Q: How can a nanobody cover exposed, greasy strands while satisfying the polar groups around them? That is the problem posed by this site on a metallo-beta-lactamase domain-containing protein from flowering plants (Mesangiospermae).

The target is: MLYKVIPLPVWHGSGYRSLGFRFGNTCYISDVSDIPEETYPILQDCELLIMDALRPDRSSATHFGLPRALEEVRKIKPKRTLFTGMMHLMDHEVVTERLLKLRETEGIDVQLSYDGLRVPVSL

The starting nanobody is: QVQLQESGGGLVQAGGSLRLSCAASGQTSSIELMGWFRQAPGKEREFVALIILRVGISYYADSVQGRFTISRDNAETTVYLQMNSLKPEDTAVYYCAAASLTEDGELDEFAYWGQGTQVTVSS

A model of the two together, with the target as the first chain:
């Protein structure tokens, strides 16, 4: 009846830890600069991955940019991904177009999140 | 450490609307998830809606999809449930719930619950 929330340890810059969480088959990861190898088993069978991608061209010392976030999506292989944290509206539009093309060419279901986005989920 | 207070319940005719509110107080900065559950007499508590506070992404049970909307006001750590097109089967006590992460990283279930607010939908 009650739903479990499972912590996902991640790195947030040098020497700092952050926690994502998993509930059911949804995984949420924010404030992430690297994912420890020990965390990947907890990410298996992820249906929805919600993960930071701050900007279109590169990661920062504390947060994933789009290239690293996509690398993780290819490794984790969730059914669907929502990227969060994109800093600028103009980048949001450019990246959305790129992700639509990536879905067509590689079959990777990735989308940028926005306020009011509804996500069907079984809990 | 965190207290949740629901309001907005009441009696409404089928097809009508109600708006529930849940205000969090105490150590609210660590709350990552807030949501609504409901329990009808003689039934188990069931999931209704959930929102990830940091990013505004929302989830809904199939039985309320398209009729209910969860939203947030992060300035006051408050969530709302707008309930439209109400049916007699929506009659239940509605509970607000919250989950938080700490530096210790241990979340097992939703840790915080309100006292509940009665919603009664007459035919």
């Amino acid at each position: 009846m009650l739903y479990k929330v499972i912590p996902l340890p991640v790195w947030h810059g040098s020497g700092y830890r952050s926690l994502g969480f998993r509930f059911g088959n949804t995984c949420y990861i924010s404030d992430v600069s690297d994912i420890p190898e020990e965390t990947y088993p907890i990410l298996q069978d992820c249906e929805l991955l919600i993960m930071d991608a701050l900007r279109p061209d590169r990661s920062s010392a504390t947060h994933f940019g789009l290239p690293r976030a996509l690398e993780e999506v290819r490794k984790i292989k969730p059914k669907r991904t929502l990227f969060t944290g994109m800093m600028h509206l103009m980048d949001h539009e450019v990246v959305t177009e790129r992700l639509l093309k990536l879905r067509e060419t590689e079959g990777i279901d990735v989308q940028l999140s926005y306020d009011g986005l509804r996500v069907p989920v079984s809990l | 450490q965190v207290q949740l207070q629901e309001s907005g319940g009441g009696l409404v005719q089928a097809g009508g609307s109600l708006r529930l509110s849940c205000a969090a107080s105490g150590q609210t900065s660590s709350i990552e998830l807030m949501g609504w559950f409901r329990q009808a007499p003689g039934k188990e508590r069931e999931f209704v809606a959930l929102i990830i506070l940091r990013v505004g992404i929302s989830y809904y049970a199939d039985s309320v999809q398209g009729r209910f909307t969860i939203s947030r006001d992060n300035a006051e750590t408050t969530v709302y449930l707008q309930m439209n097109s109400l049916k007699p089967e929506d009659t239940a006590v509605y509970y607000c719930a919250a989950a938080s992460l700490t530096e210790d990283g241990e979340l097992d279930e939703f840790a915080y619950w309100g006292q509940g607010t009665q919603v009664t939908v007459s035919s």

A: Initially, CDR2 lies against the target's F23, Y28 and V119, CDR1 reaches F21, and CDR3 meets V5 and L19. Numbering is sequential along each chain, not by an antibody scheme. All structures and binding outcomes here are computed predictions, not measurements.

Q: Each round alters the binder and compares it with the baseline, the best design so far. What does D108E in CDR3 do?

A: The score is essentially unchanged, so the baseline stays. D108 only grazes the target's Y3, K4 and V5, and the longer glutamate finds no stable partner.

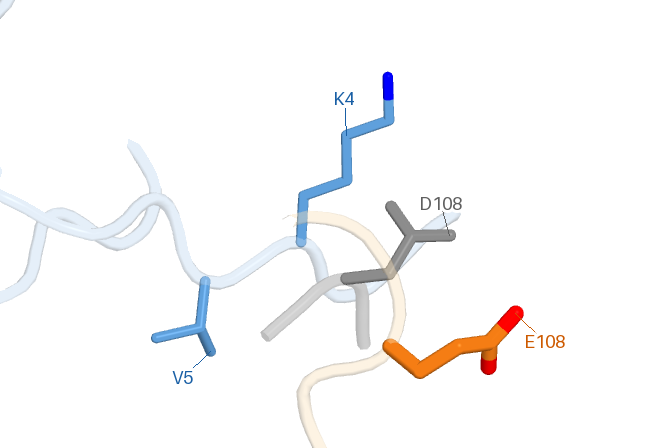
D108E near target K4 and V5, with the old side chain gray, the new one orange and target residues blue. Only one of the repeated predictions is pictured each time, with dashes for its possible hydrogen bonds; a bond that most other predictions lack is treated as absent in the text.

Q: And R54S+D108N?

A: The pair is inferior by the score and is dropped. In CDR2, R54 hydrogen-bonds to target S30 and forms a salt bridge with D31. Serine lacks that charge and reach, a plausible cause, but the variant has no reliable pose and neither substitution is isolated.

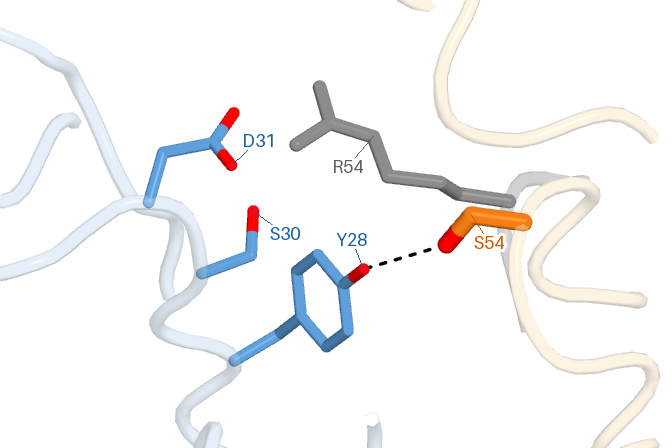
R54S beside target Y28, S30 and D31.

Q: What about L33K+E109V?

A: By the score it is far inferior. L33 in CDR1 rests on the target's F21 and F23, while E109 in CDR3 merely brushes Y3, K4 and V5. Putting a charge against aromatic rings may be costly, though with two changes and an uncertain pose that remains a guess.

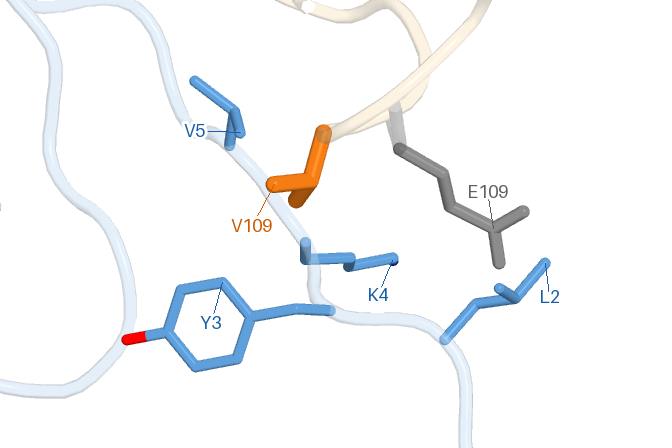
E109V, laid onto the earlier design's pose, near target L2, Y3, K4 and V5.

Q: How does F110Y in CDR3 fare?

A: It is superior by the score and becomes the baseline. Phenylalanine hardly reaches the target's Y3, whereas tyrosine packs against it. The closer aromatic contact probably explains the gain.

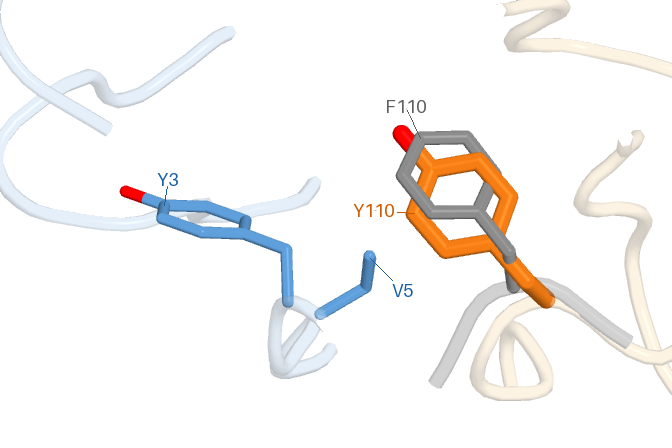
F110Y beside target Y3 and V5.

Q: What happens with L107I, in the same loop?

A: It scores about level and is not kept. Leucine skims the target's V5 and P7, and isoleucine only V5. Branching seems to matter little at so light a contact.

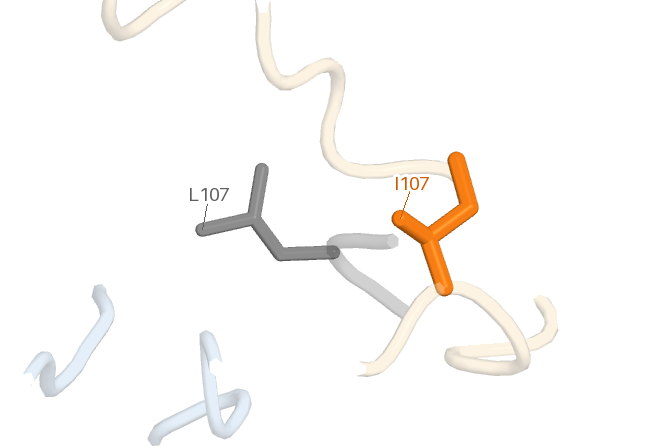
L107I, with the old binder laid onto the new pose and no target residue close enough to draw.

Q: And R54L+Y110R?

A: That design is far inferior by the score, leaving the baseline intact. Leucine cannot reproduce R54's polar bonds to target S30 and D31, and arginine replaces the ring that lay on Y3. Either loss could matter, and no dependable pose emerges to separate them.

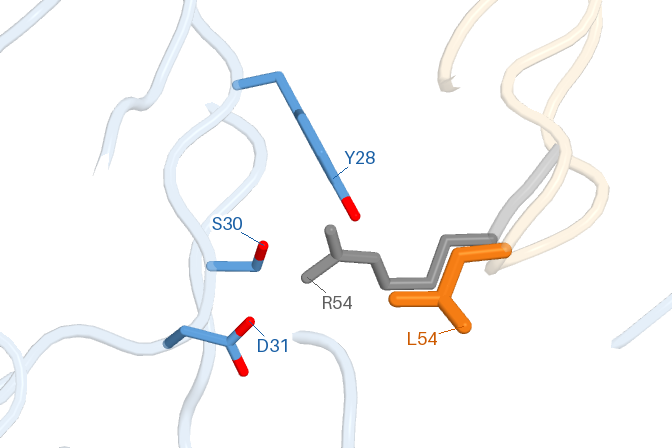
R54L near target Y28, S30 and D31.

Q: What comes of E32R+G105A?

A: The score rates it superior, and both substitutions carry forward. In CDR1, R32 keeps glutamate's packing on target F21 and adds a hydrogen bond to the L19 backbone, which suits a long donor side chain. In CDR3, G105 grazes L19, while A105 has no lasting contact. Arginine looks the likelier contributor, but it is not tested alone.

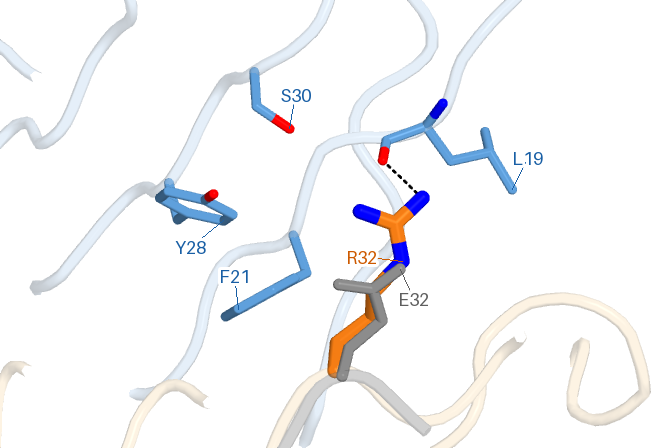
E32R among target L19, F21, Y28 and S30.

Q: What does G56N do in CDR2?

A: It is inferior by the score, so glycine stays. A backbone-to-backbone hydrogen bond with target G116 gives way to an asparagine bond with D115. The pose shifts, and despite new contacts elsewhere, the binder's I52 leaves F21 and F23 and its V55 leaves Y28. The new bond apparently fails to repay that disruption.

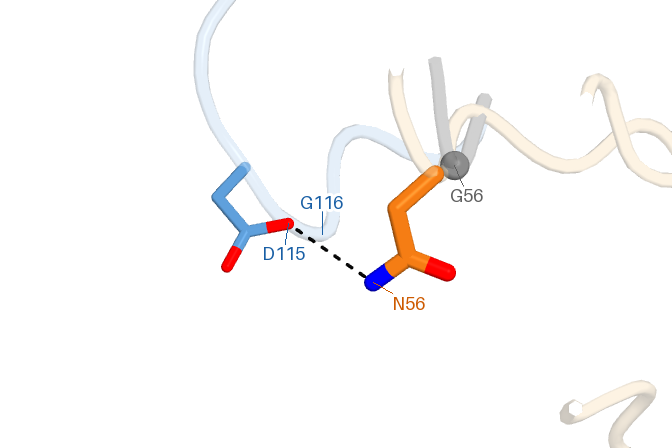
G56N beside target D115 and G116.

Q: And Y59L, further along CDR2?

A: Leucine is superior by the score and joins the baseline. Tyrosine hydrogen-bonds to target T26 and packs on F23, L48, V119 and V121. Leucine gives up that bond and L48 but reaches I50, and the binder's Y60 gains a backbone hydrogen bond with V119. Some packing by binder I52 and V55 is lost, yet the smaller side chain may let the two backbones pair more closely.

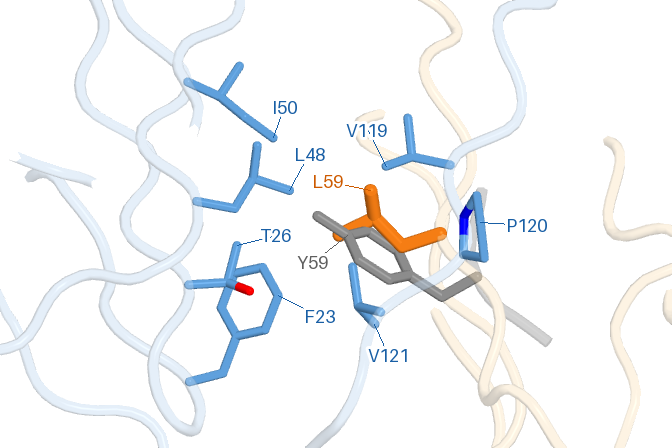
Y59L among target F23, T26, L48, I50, V119, P120 and V121.

Q: How about T102S in CDR3?

A: The score holds steady, as does the baseline. Neither residue makes consistent contact with the target. The binder's S58 loses a hydrogen bond to the target's L117 backbone, without evident cost.

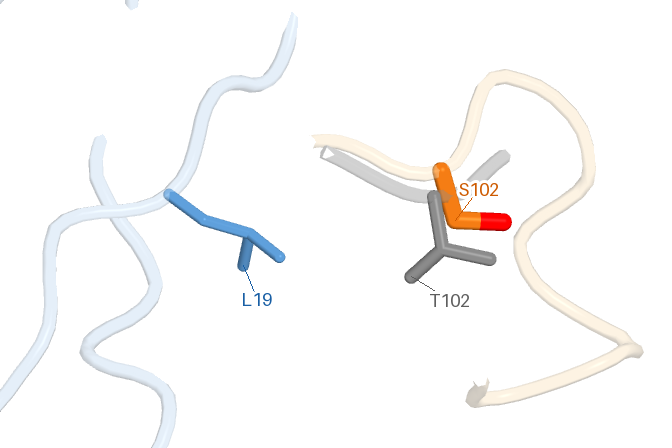
T102S near target L19.

Q: What is the result of L33I+Y110W?

A: This pair is superior by the score and forms the new baseline. L33 contacts the target's F21, F23 and Y28, whereas I33 contacts V5 and F21. Y110, by now resting on P7, becomes a tryptophan that covers V5 and F23 and hydrogen-bonds to the Y3 backbone. The binder's R32 also trades F21 packing for bonds to S30 and the L19 backbone. A broad ring with its own donor plausibly suits this strand edge, though the credit cannot be divided.

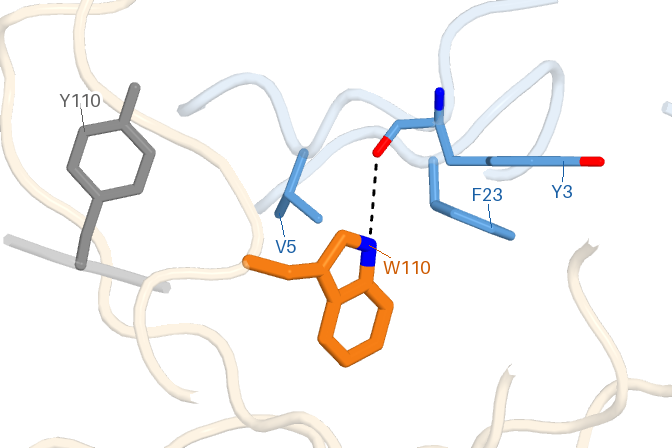
Y110W beside target Y3, V5 and F23, with the old binder laid onto the new pose.

Q: And L50Y+V55G, both in CDR2?

A: Far inferior by the score, they are discarded. Y50 keeps leucine's contact with target F23 and adds F21, but glycine abandons valine's packing on Y28 and T84. Hydrogen bonds from binder R32, G56 and S58 also disappear. Added bulk, lost packing or both may unseat the loop.

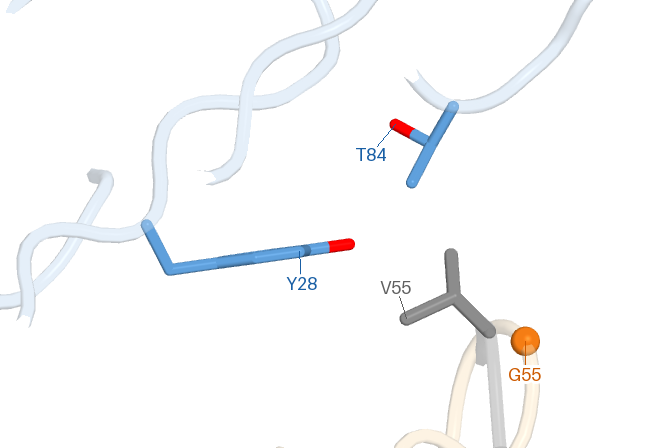
V55G beside target Y28 and T84.

Q: What about V55E+E103D?

A: The score is comparable, and neither is adopted. E55 still packs on the target's Y28 and T84 and adds a hydrogen bond to Y28, but sits near the like-charged D52. In CDR3, shortening E103 reduces its salt bridge with R17 and packing on L19 to glancing contacts. These effects may cancel, or each may be small.

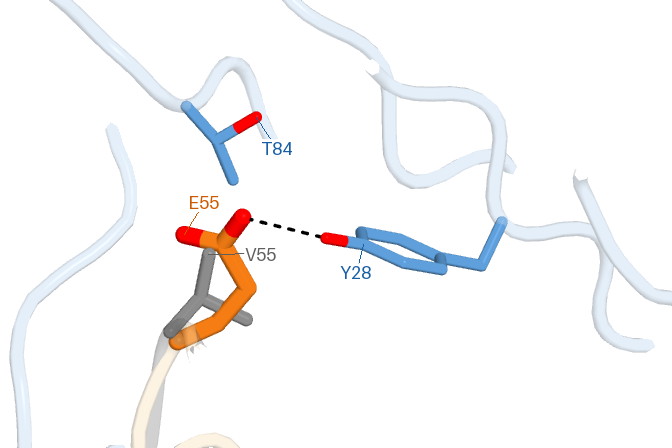
V55E against target Y28 and T84.

Q: How does L59Y+D108E compare?

A: It comes out far inferior by the score and is set aside. L59 now lies on the target's T26, V119 and V121; tyrosine adds F23, L48 and I50 but leaves V119. E108 grazes V5, where aspartate has no stable contact. Binder R32 loses both hydrogen bonds, and I33 leaves V5. Earlier rounds found D108E neutral and leucine preferable at 59, so suspicion falls on tyrosine, despite its wider contacts.

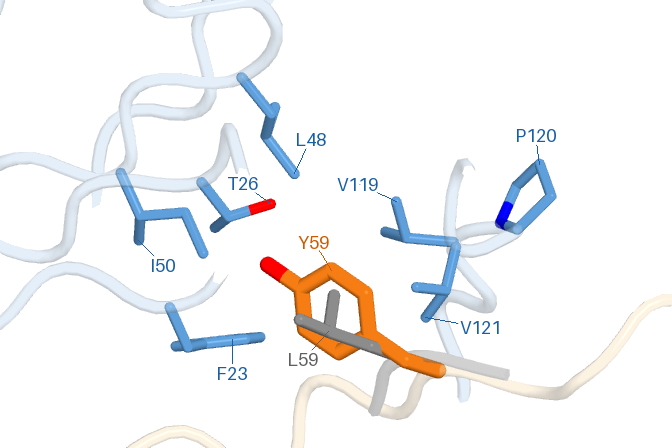
L59Y among target F23, T26, L48, I50, V119, P120 and V121.

Q: And G56A+L59E?

A: The score ranks it far inferior, so the baseline stands. A56 preserves glycine's backbone bond with target G116. E59 retains leucine's contacts, adds F23 and hydrogen-bonds to Y3 and T26, but places a charge in greasy surroundings. Again binder R32 loses its bonds and I33 leaves V5. Burying the carboxylate may be the penalty, although alanine could contribute.

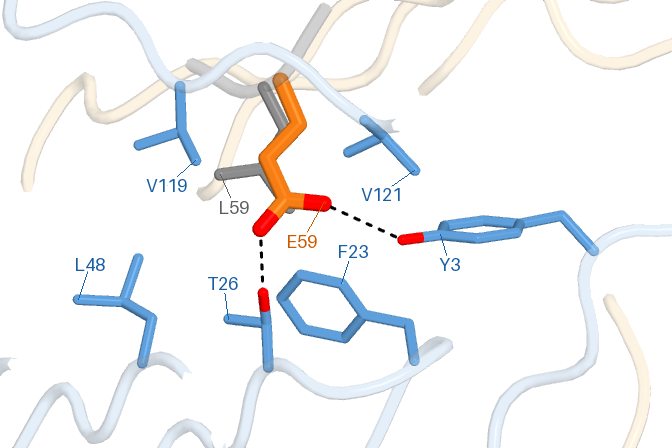
L59E among target Y3, F23, T26, L48, V119 and V121.

Q: Which design is best overall?

A: The one carrying E32R+L33I+Y59L+G105A+F110W. It is far superior to the start by the score, with a confidently predicted interface.

Its sequence is: QVQLQESGGGLVQAGGSLRLSCAASGQTSSIRIMGWFRQAPGKEREFVALIILRVGISLYADSVQGRFTISRDNAETTVYLQMNSLKPEDTAVYYCAAASLTEDAELDEWAYWGQGTQVTVSS

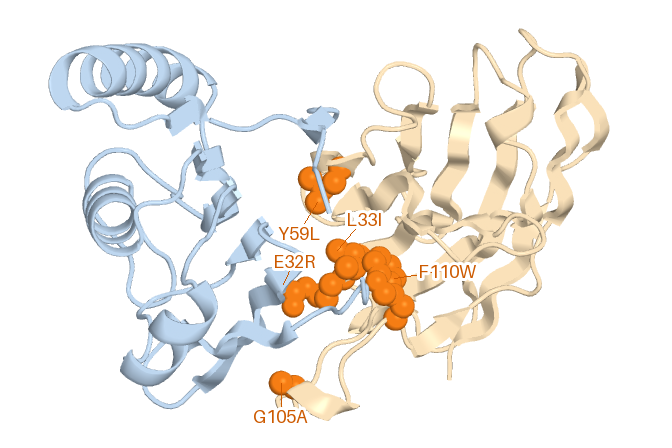
The final complex, with the target pale blue, the binder pale orange and side chains that differ from the start as orange spheres.

Q: What does this target want from a binder?

A: The predictions favor hydrophobic cover bordered by backbone hydrogen bonds. Binder I33, L50, I52 and L101, with a large aromatic at 110, cover the target's V5, F21 and F23. Position 55 appears to need a side chain that packs on Y28 and T84. Leucine is preferred at 59, between binder S58 and Y60, which pair with the target backbone from L117 to V121, and glycine at 56 bonds to G116. At the rim, the favored design uses R32 to reach target S30 and the L19 backbone, and R54 to meet D31.

The predictions argue against tyrosine at 59 and asparagine at 56. Less certainly, since these come from paired substitutions, they disfavor charges at 33, 59 or 110, losing R54, and combining a bulkier 50 with glycine at 55. Conservative changes at 102, 107 and 108 make little predicted difference.